User: The target is a flagellar associated protein from Chlamydomonas, and the binder is an 85-residue minibinder.

Target sequence: MDQLTAELGAVKTQMAAMMSMLVEIKAAQDNAAHRNWNSMSRMFDHQLEPLKAEAGEQVGTYPPAGLFPASLSQLANMGHAELDALEQFYSRAFAGDSLARRYSKLMAFIGA

Starting design: DVYEELARDIFRLEEEVRRLGRFRARNGGSSARARRRRRRLRRRLDSAYDRLRRRLRRSPSISREERKELKVAFIFVLRDFNALQ

The two are predicted to dock like this:
């Protein structure tokens, strides 16, 4: 009985890990289409498609309204505080010793 | 080389944004003339960005890091332009 309970617990843990991995894979798949769209933007006012978080507590979800820059023009108005908020949502760094380096990392992430 | 050509083009656009800023400071940003110049410059920026993206796709000699640098440089031109009223 104790060995069977331990084996069932191990299976349950494995299933949870697999489910978490599937959420991450689905998020990455959905993001690929949005990154492709963003890479085609050649006008500053064209709408950028948001990305799902690929890791962390918010994985699989889109950022709340107003957090993700809706266009390159809006991205250009972002400061460090806005970048910090995106880091928190996405559980990833857009680090740098300058705004330019941080923009470079954000633009690479979103496909722009 | 293509990188230096594109960087110089972006620098010229930054100079135009700064020139518009000085013109607005002297003549009032809400004047009809200032508004026309701003609209014209915005169209130039849009066209120039479109050309930049096309040149980047068609220029294999430009490294991945150089592409990032040029795109970000243009974003800063736009940032300065957006700061004008």

How does the binder sit?

Reply: All structures and binding outcomes here are computed, not measured. The binder's second helix lies along the target's stretch from S39 to D45: Y49 packs against it, R53 hydrogen-bonds to its backbone, and D50 forms a salt bridge with target R42. The third helix sets I75, F76 and L78 on a largely nonpolar surface that includes target F44, L72, A76, Y103 and M107, with hydrogen bonds from binder K71, R79 and N82.

User: What does V72H+F74W+L78T do to the binder?

Reply: It is predicted to be very damaging, leaving no reliable pose. V72 packed against target A100 and S104, and both F74 and L78 against target F44. Larger rings may crowd the site while threonine covers less of it, but the effects cannot be separated.

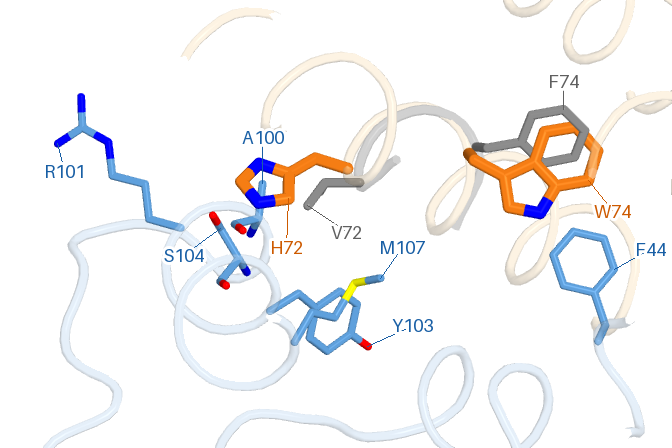
V72H and F74W overlaid on the earlier pose near target F44, A100 and S104, with old side chains gray, new ones orange and target residues blue. The close-ups each come from a single predicted structure, whose polar contacts are dashed; the text follows the consensus of the predictions, so the two can differ.

User: And D50V+L78F+R79N?

Reply: This variant ranks far lower, with no trustworthy placement. It removes D50's salt bridge, enlarges L78, and shortens R79, which hydrogen-bonded to target Y103 and the backbone of target A76 and M78. Any of these could be responsible.

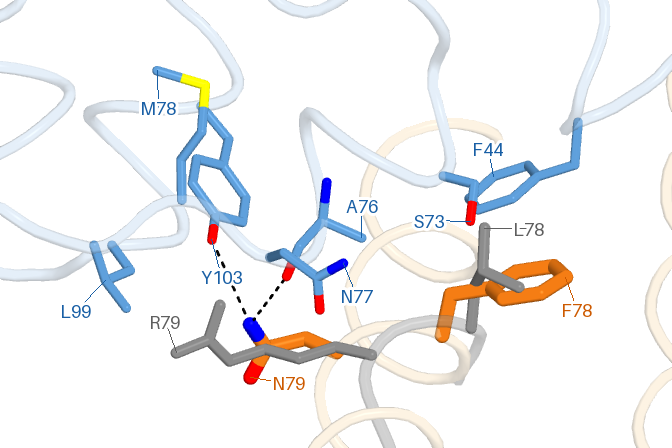
R79N and L78F with target F44, S73, A76 and Y103.

User: What about D50M?

Reply: The modelled interface improves, and this becomes the working design. The salt bridge to target R42 gives way to packing against target M43. A flexible nonpolar chain apparently gains more here than an exposed charge pair provided.

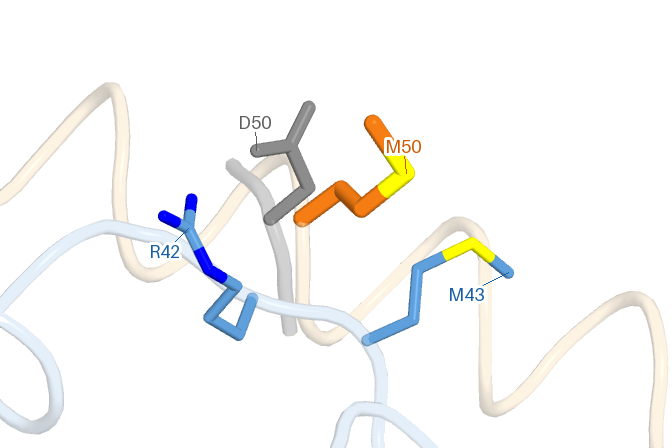
D50M with target R42 and M43.

User: How does R12E+I75M fare?

Reply: It is predicted to be helpful, and both replacements are kept. Position 12, on the first helix, makes no lasting target contact either way. M75 retains target L72, A76 and M107 and trades target Y103 for L75, while binder Y49 leaves target R42. Unbranched methionine may fit this hollow better, though its contribution is not isolated.

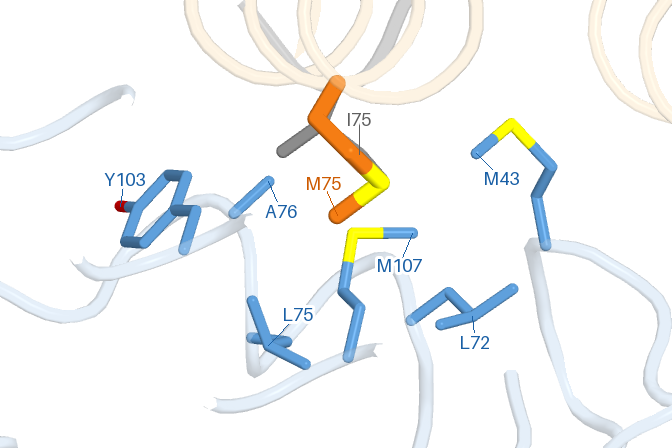
I75M with target L72, L75, A76 and M107.

User: What happens with Y49F+L78E+R79L?

Reply: The interface deteriorates sharply, and no pose is predicted with confidence. Y49 loses its hydroxyl, R79 its hydrogen-bonding group, and L78 becomes charged where it lay against target M43 and F44. Burying a carboxylate is usually costly, but that is only one possible cause.

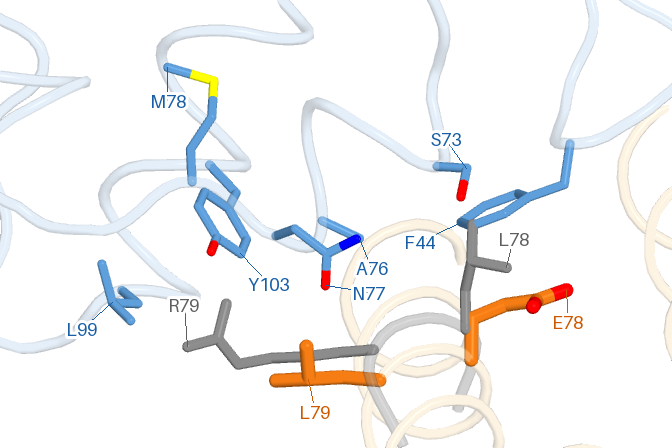
R79L and L78E with target F44, A76, M78 and Y103.

User: And R53S?

Reply: It is predicted to be very harmful. R53 hydrogen-bonded to the backbone of target S39 and S41 and packed against target S39 and M40. Serine only grazes target S41 and R42, so reach probably matters. Binder R57 also ends up near the like-charged target R42.

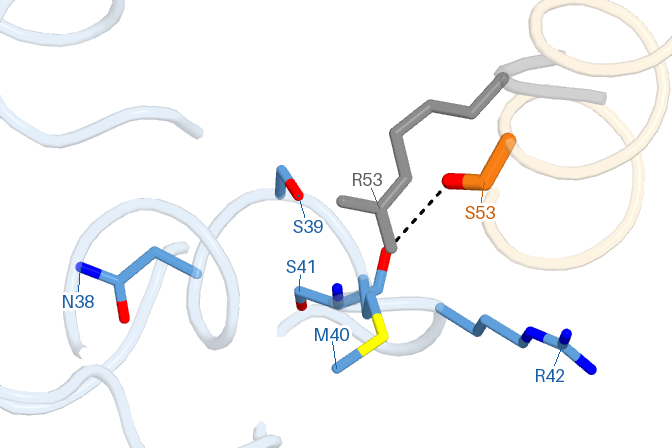
R53S with target S39, M40, S41 and R42.

User: What of Y49W+M75I+R79T?

Reply: That ranks much lower. W49 keeps target L72 and swaps target M43 for F44. I75 gains target Y103 but loses target L72 and L75. T79 still bonds to the backbone of target A76, but no longer to target M78 or Y103. Thinner contact along the third helix may explain the drop.

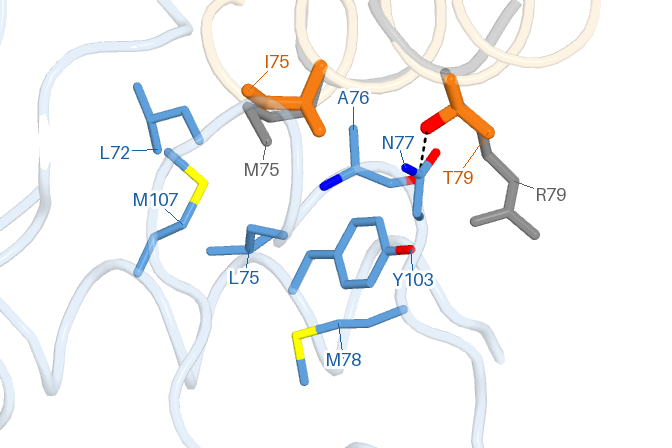
M75I and R79T with target L72, L75, A76, M78 and Y103.

User: What does D46E+N82E do?

Reply: The modelled interface deteriorates badly. In the working design, D46 pairs with target R42 and bonds to the backbone of target M43 and F44. The longer E46 loses those bonds and approaches the like-charged target D45. E82 keeps a hydrogen bond to target S73 but gives up target N77, so both sites lose polar contacts.

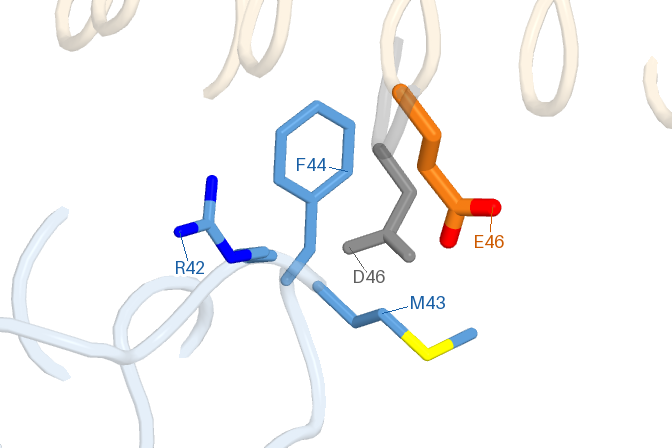
D46E with target R42, M43 and F44.

User: And L45M?

Reply: It is predicted to be harmless, without a gain, and is not kept. Both side chains pack against target F44, suggesting that either nonpolar chain serves.

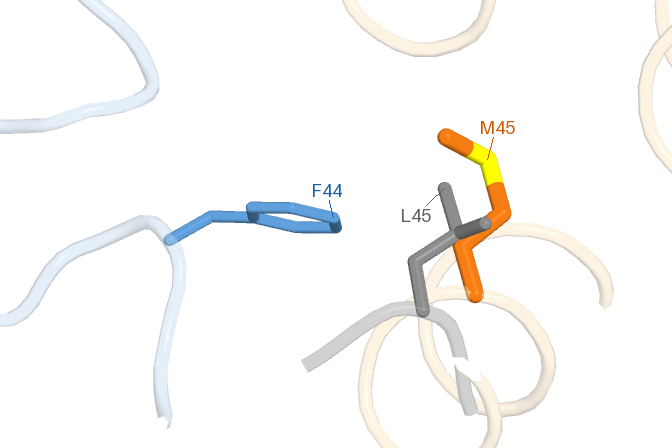
L45M with target F44.

User: How about R79H?

Reply: The prediction is that it is highly damaging. Histidine rests against target L99 but makes none of arginine's hydrogen bonds, probably because it cannot reach those partners in this pose. Binder N82 also loses a bond to target S73.

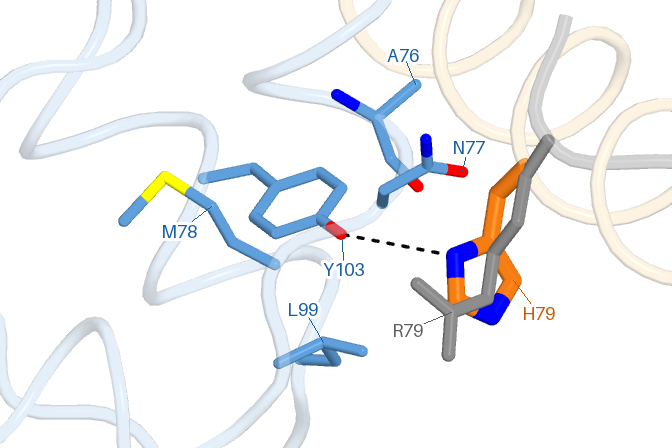
R79H with target A76, M78, L99 and Y103.

User: And R53W+R79L?

Reply: This ranks far lower, with no dependable pose. Both arginines bonded to the target backbone, and the replacements plausibly cannot reproduce those anchors.

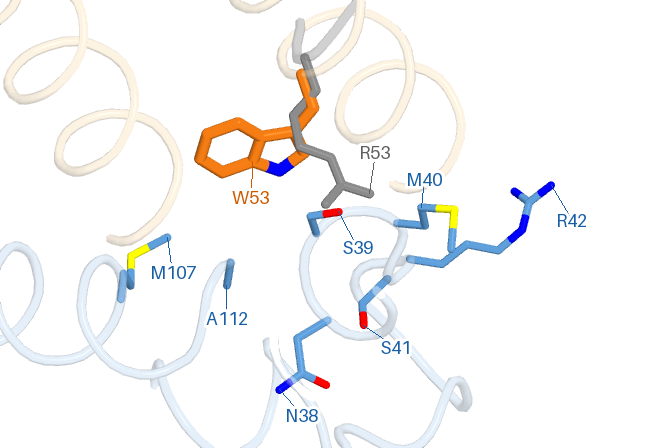
R53W overlaid on the earlier pose near target S39, M40 and S41.

User: What about R53L+M75L+F76A?

Reply: The combination is predicted to be very harmful. L53 packs against target R42 without the backbone bonds, and binder L75 holds only target A76 and M107. Trimming F76 removes its packing on target L99, A100 and Y103. The blame cannot be assigned to one loss.

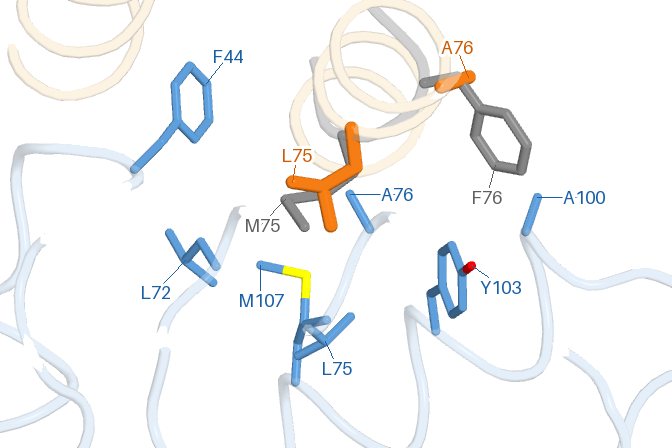
M75L and F76A with target L72, A76, A100, Y103 and M107.

User: What comes of K68G+V72G+R79H?

Reply: It is predicted to be advantageous, and all three join the working design. K68 hardly met target S104, whereas the backbone of G68 hydrogen-bonds to it. G72 gives up valine's packing and just brushes target A100, Y103 and S104. H79 now packs against target A76, L99 and Y103. Since R79H alone ranked far lower, one or both glycines change the result, perhaps by letting the helix settle closer.

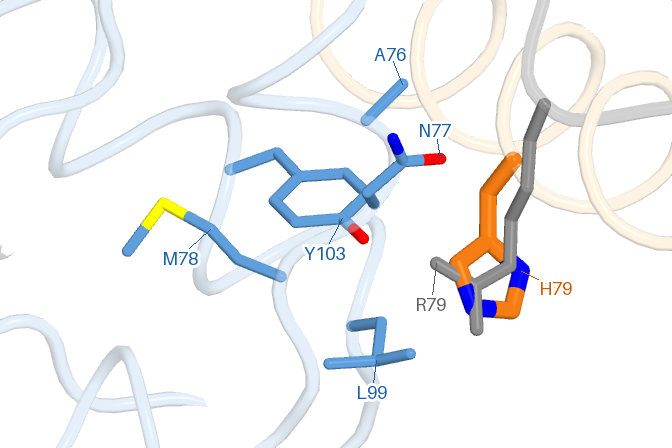
R79H with target A76, L99 and Y103.

User: And Y49S+G72M?

Reply: It ranks far below the working design, and its placement is uncertain. Serine removes the ring that lay against target R42, F44 and L72, while methionine adds bulk beside the target helix carrying A100 and S104. Either could disrupt the fit.

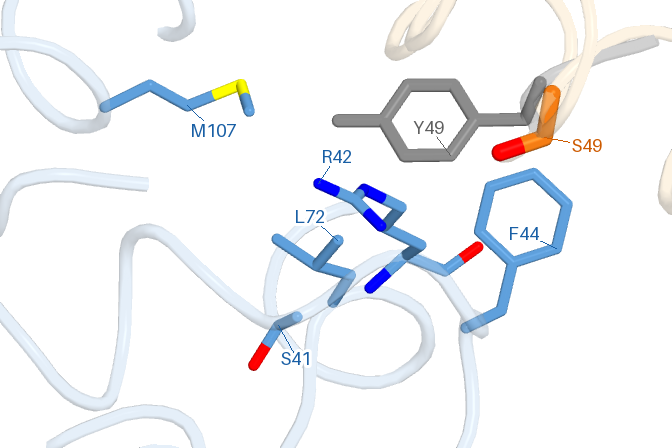
Y49S overlaid on the earlier pose near target R42, F44 and L72.

User: What does K71A do?

Reply: The modelled interface deteriorates severely. Alanine still touches target M107 but loses lysine's hydrogen bond to the backbone of target A112. Elsewhere, the salt bridge from binder R42 to target D45 disappears, among other shifts. Lysine may help hold the whole pose in place.

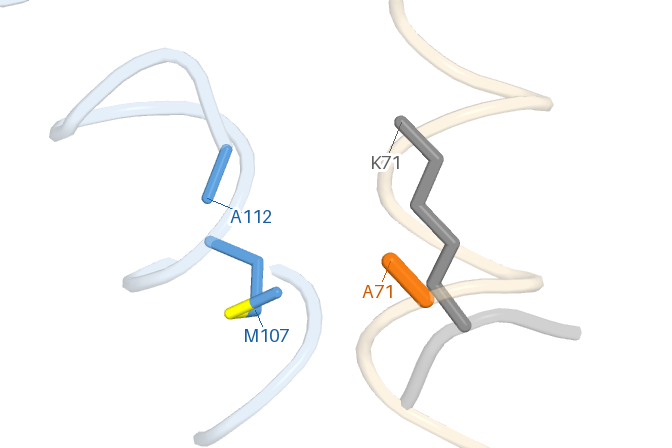
K71A with target M107 and A112.

User: How does D46E+F76A fare?

Reply: It is predicted to be tolerated, with no real change, and is not adopted. D46 by now only skims target F44, and E46 packs against it. Binder A76 keeps target A100 but loses target L99. Both replacements appeared in much poorer variants, so their cost seems to depend on the surrounding design.

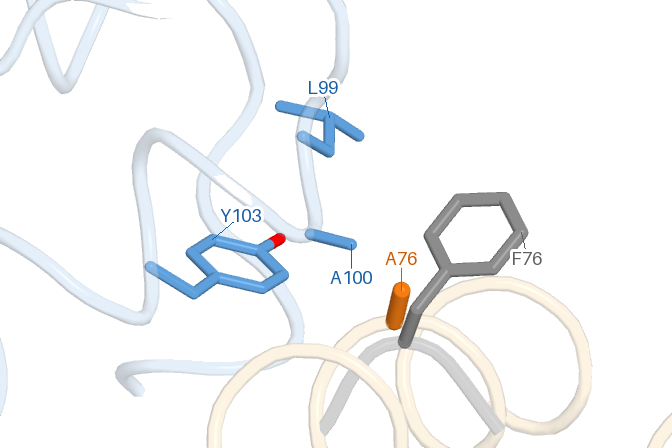
F76A with target L99, A100 and Y103.

User: And S47R?

Reply: It ranks about level, so serine stays. Neither residue makes a persistent target contact, which fits the lack of effect.

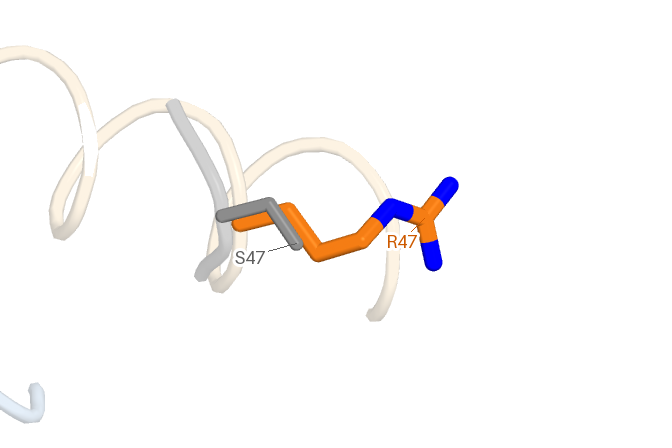
S47R, with no target residue close enough to draw.

User: What about A83Q?

Reply: It is predicted to be harmless, with no advantage, and is left out. Neither side chain engages the target. Binder H79 gains hydrogen bonds to target A76 and Y103 while N82 loses one to the backbone of target S73, with no clear net effect.

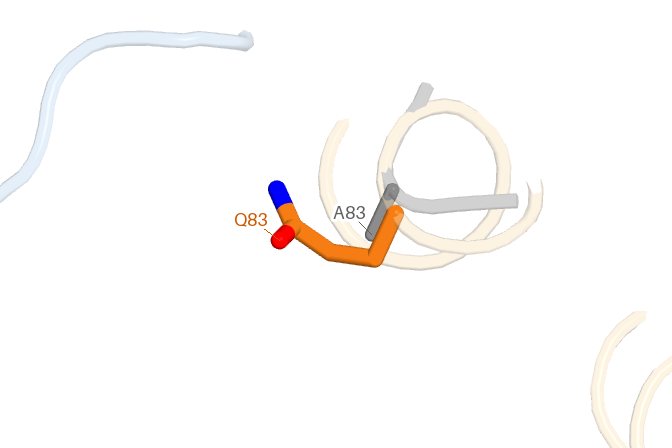
A83Q, with no target residue near enough to show.

User: Which design is best overall?

Reply: The one carrying R12E+D50M+K68G+V72G+I75M+R79H. It ranks far above the start, with a confidently predicted interface.

Final design: DVYEELARDIFELEEEVRRLGRFRARNGGSSARARRRRRRLRRRLDSAYMRLRRRLRRSPSISREERGELKGAFMFVLHDFNALQ

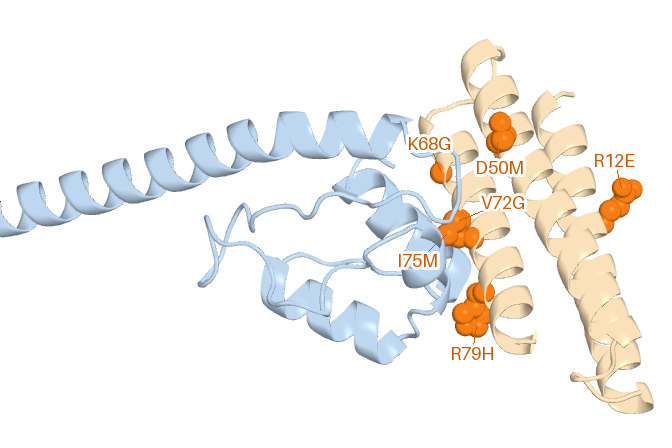
The final complex, with the target pale blue, the binder pale orange and the changed side chains as orange spheres.

User: What does this target want from a binder?

Reply: The predictions favor a nonpolar core with long polar side chains reaching the target backbone. Binder Y49, F74, M75 and L78 cover the surface around target F44, L72, A76 and M107, though these positions were only changed in combinations. Methionine at 50 suits target M43. R53 and K71 bond to target S39 and A112, and shortening either alone is predicted to be very harmful. N82 adds hydrogen bonds to target S73 and N77.

At binder position 79, the predictions favor arginine when K68 and V72 are present, while histidine does well alongside glycines at both. Positions 45, 47 and 83 look permissive, and F76 can be trimmed in the glycine design, at least together with D46E. Combinations that add bulk at 72 or replace Y49 or L78 all rank far lower and are best avoided.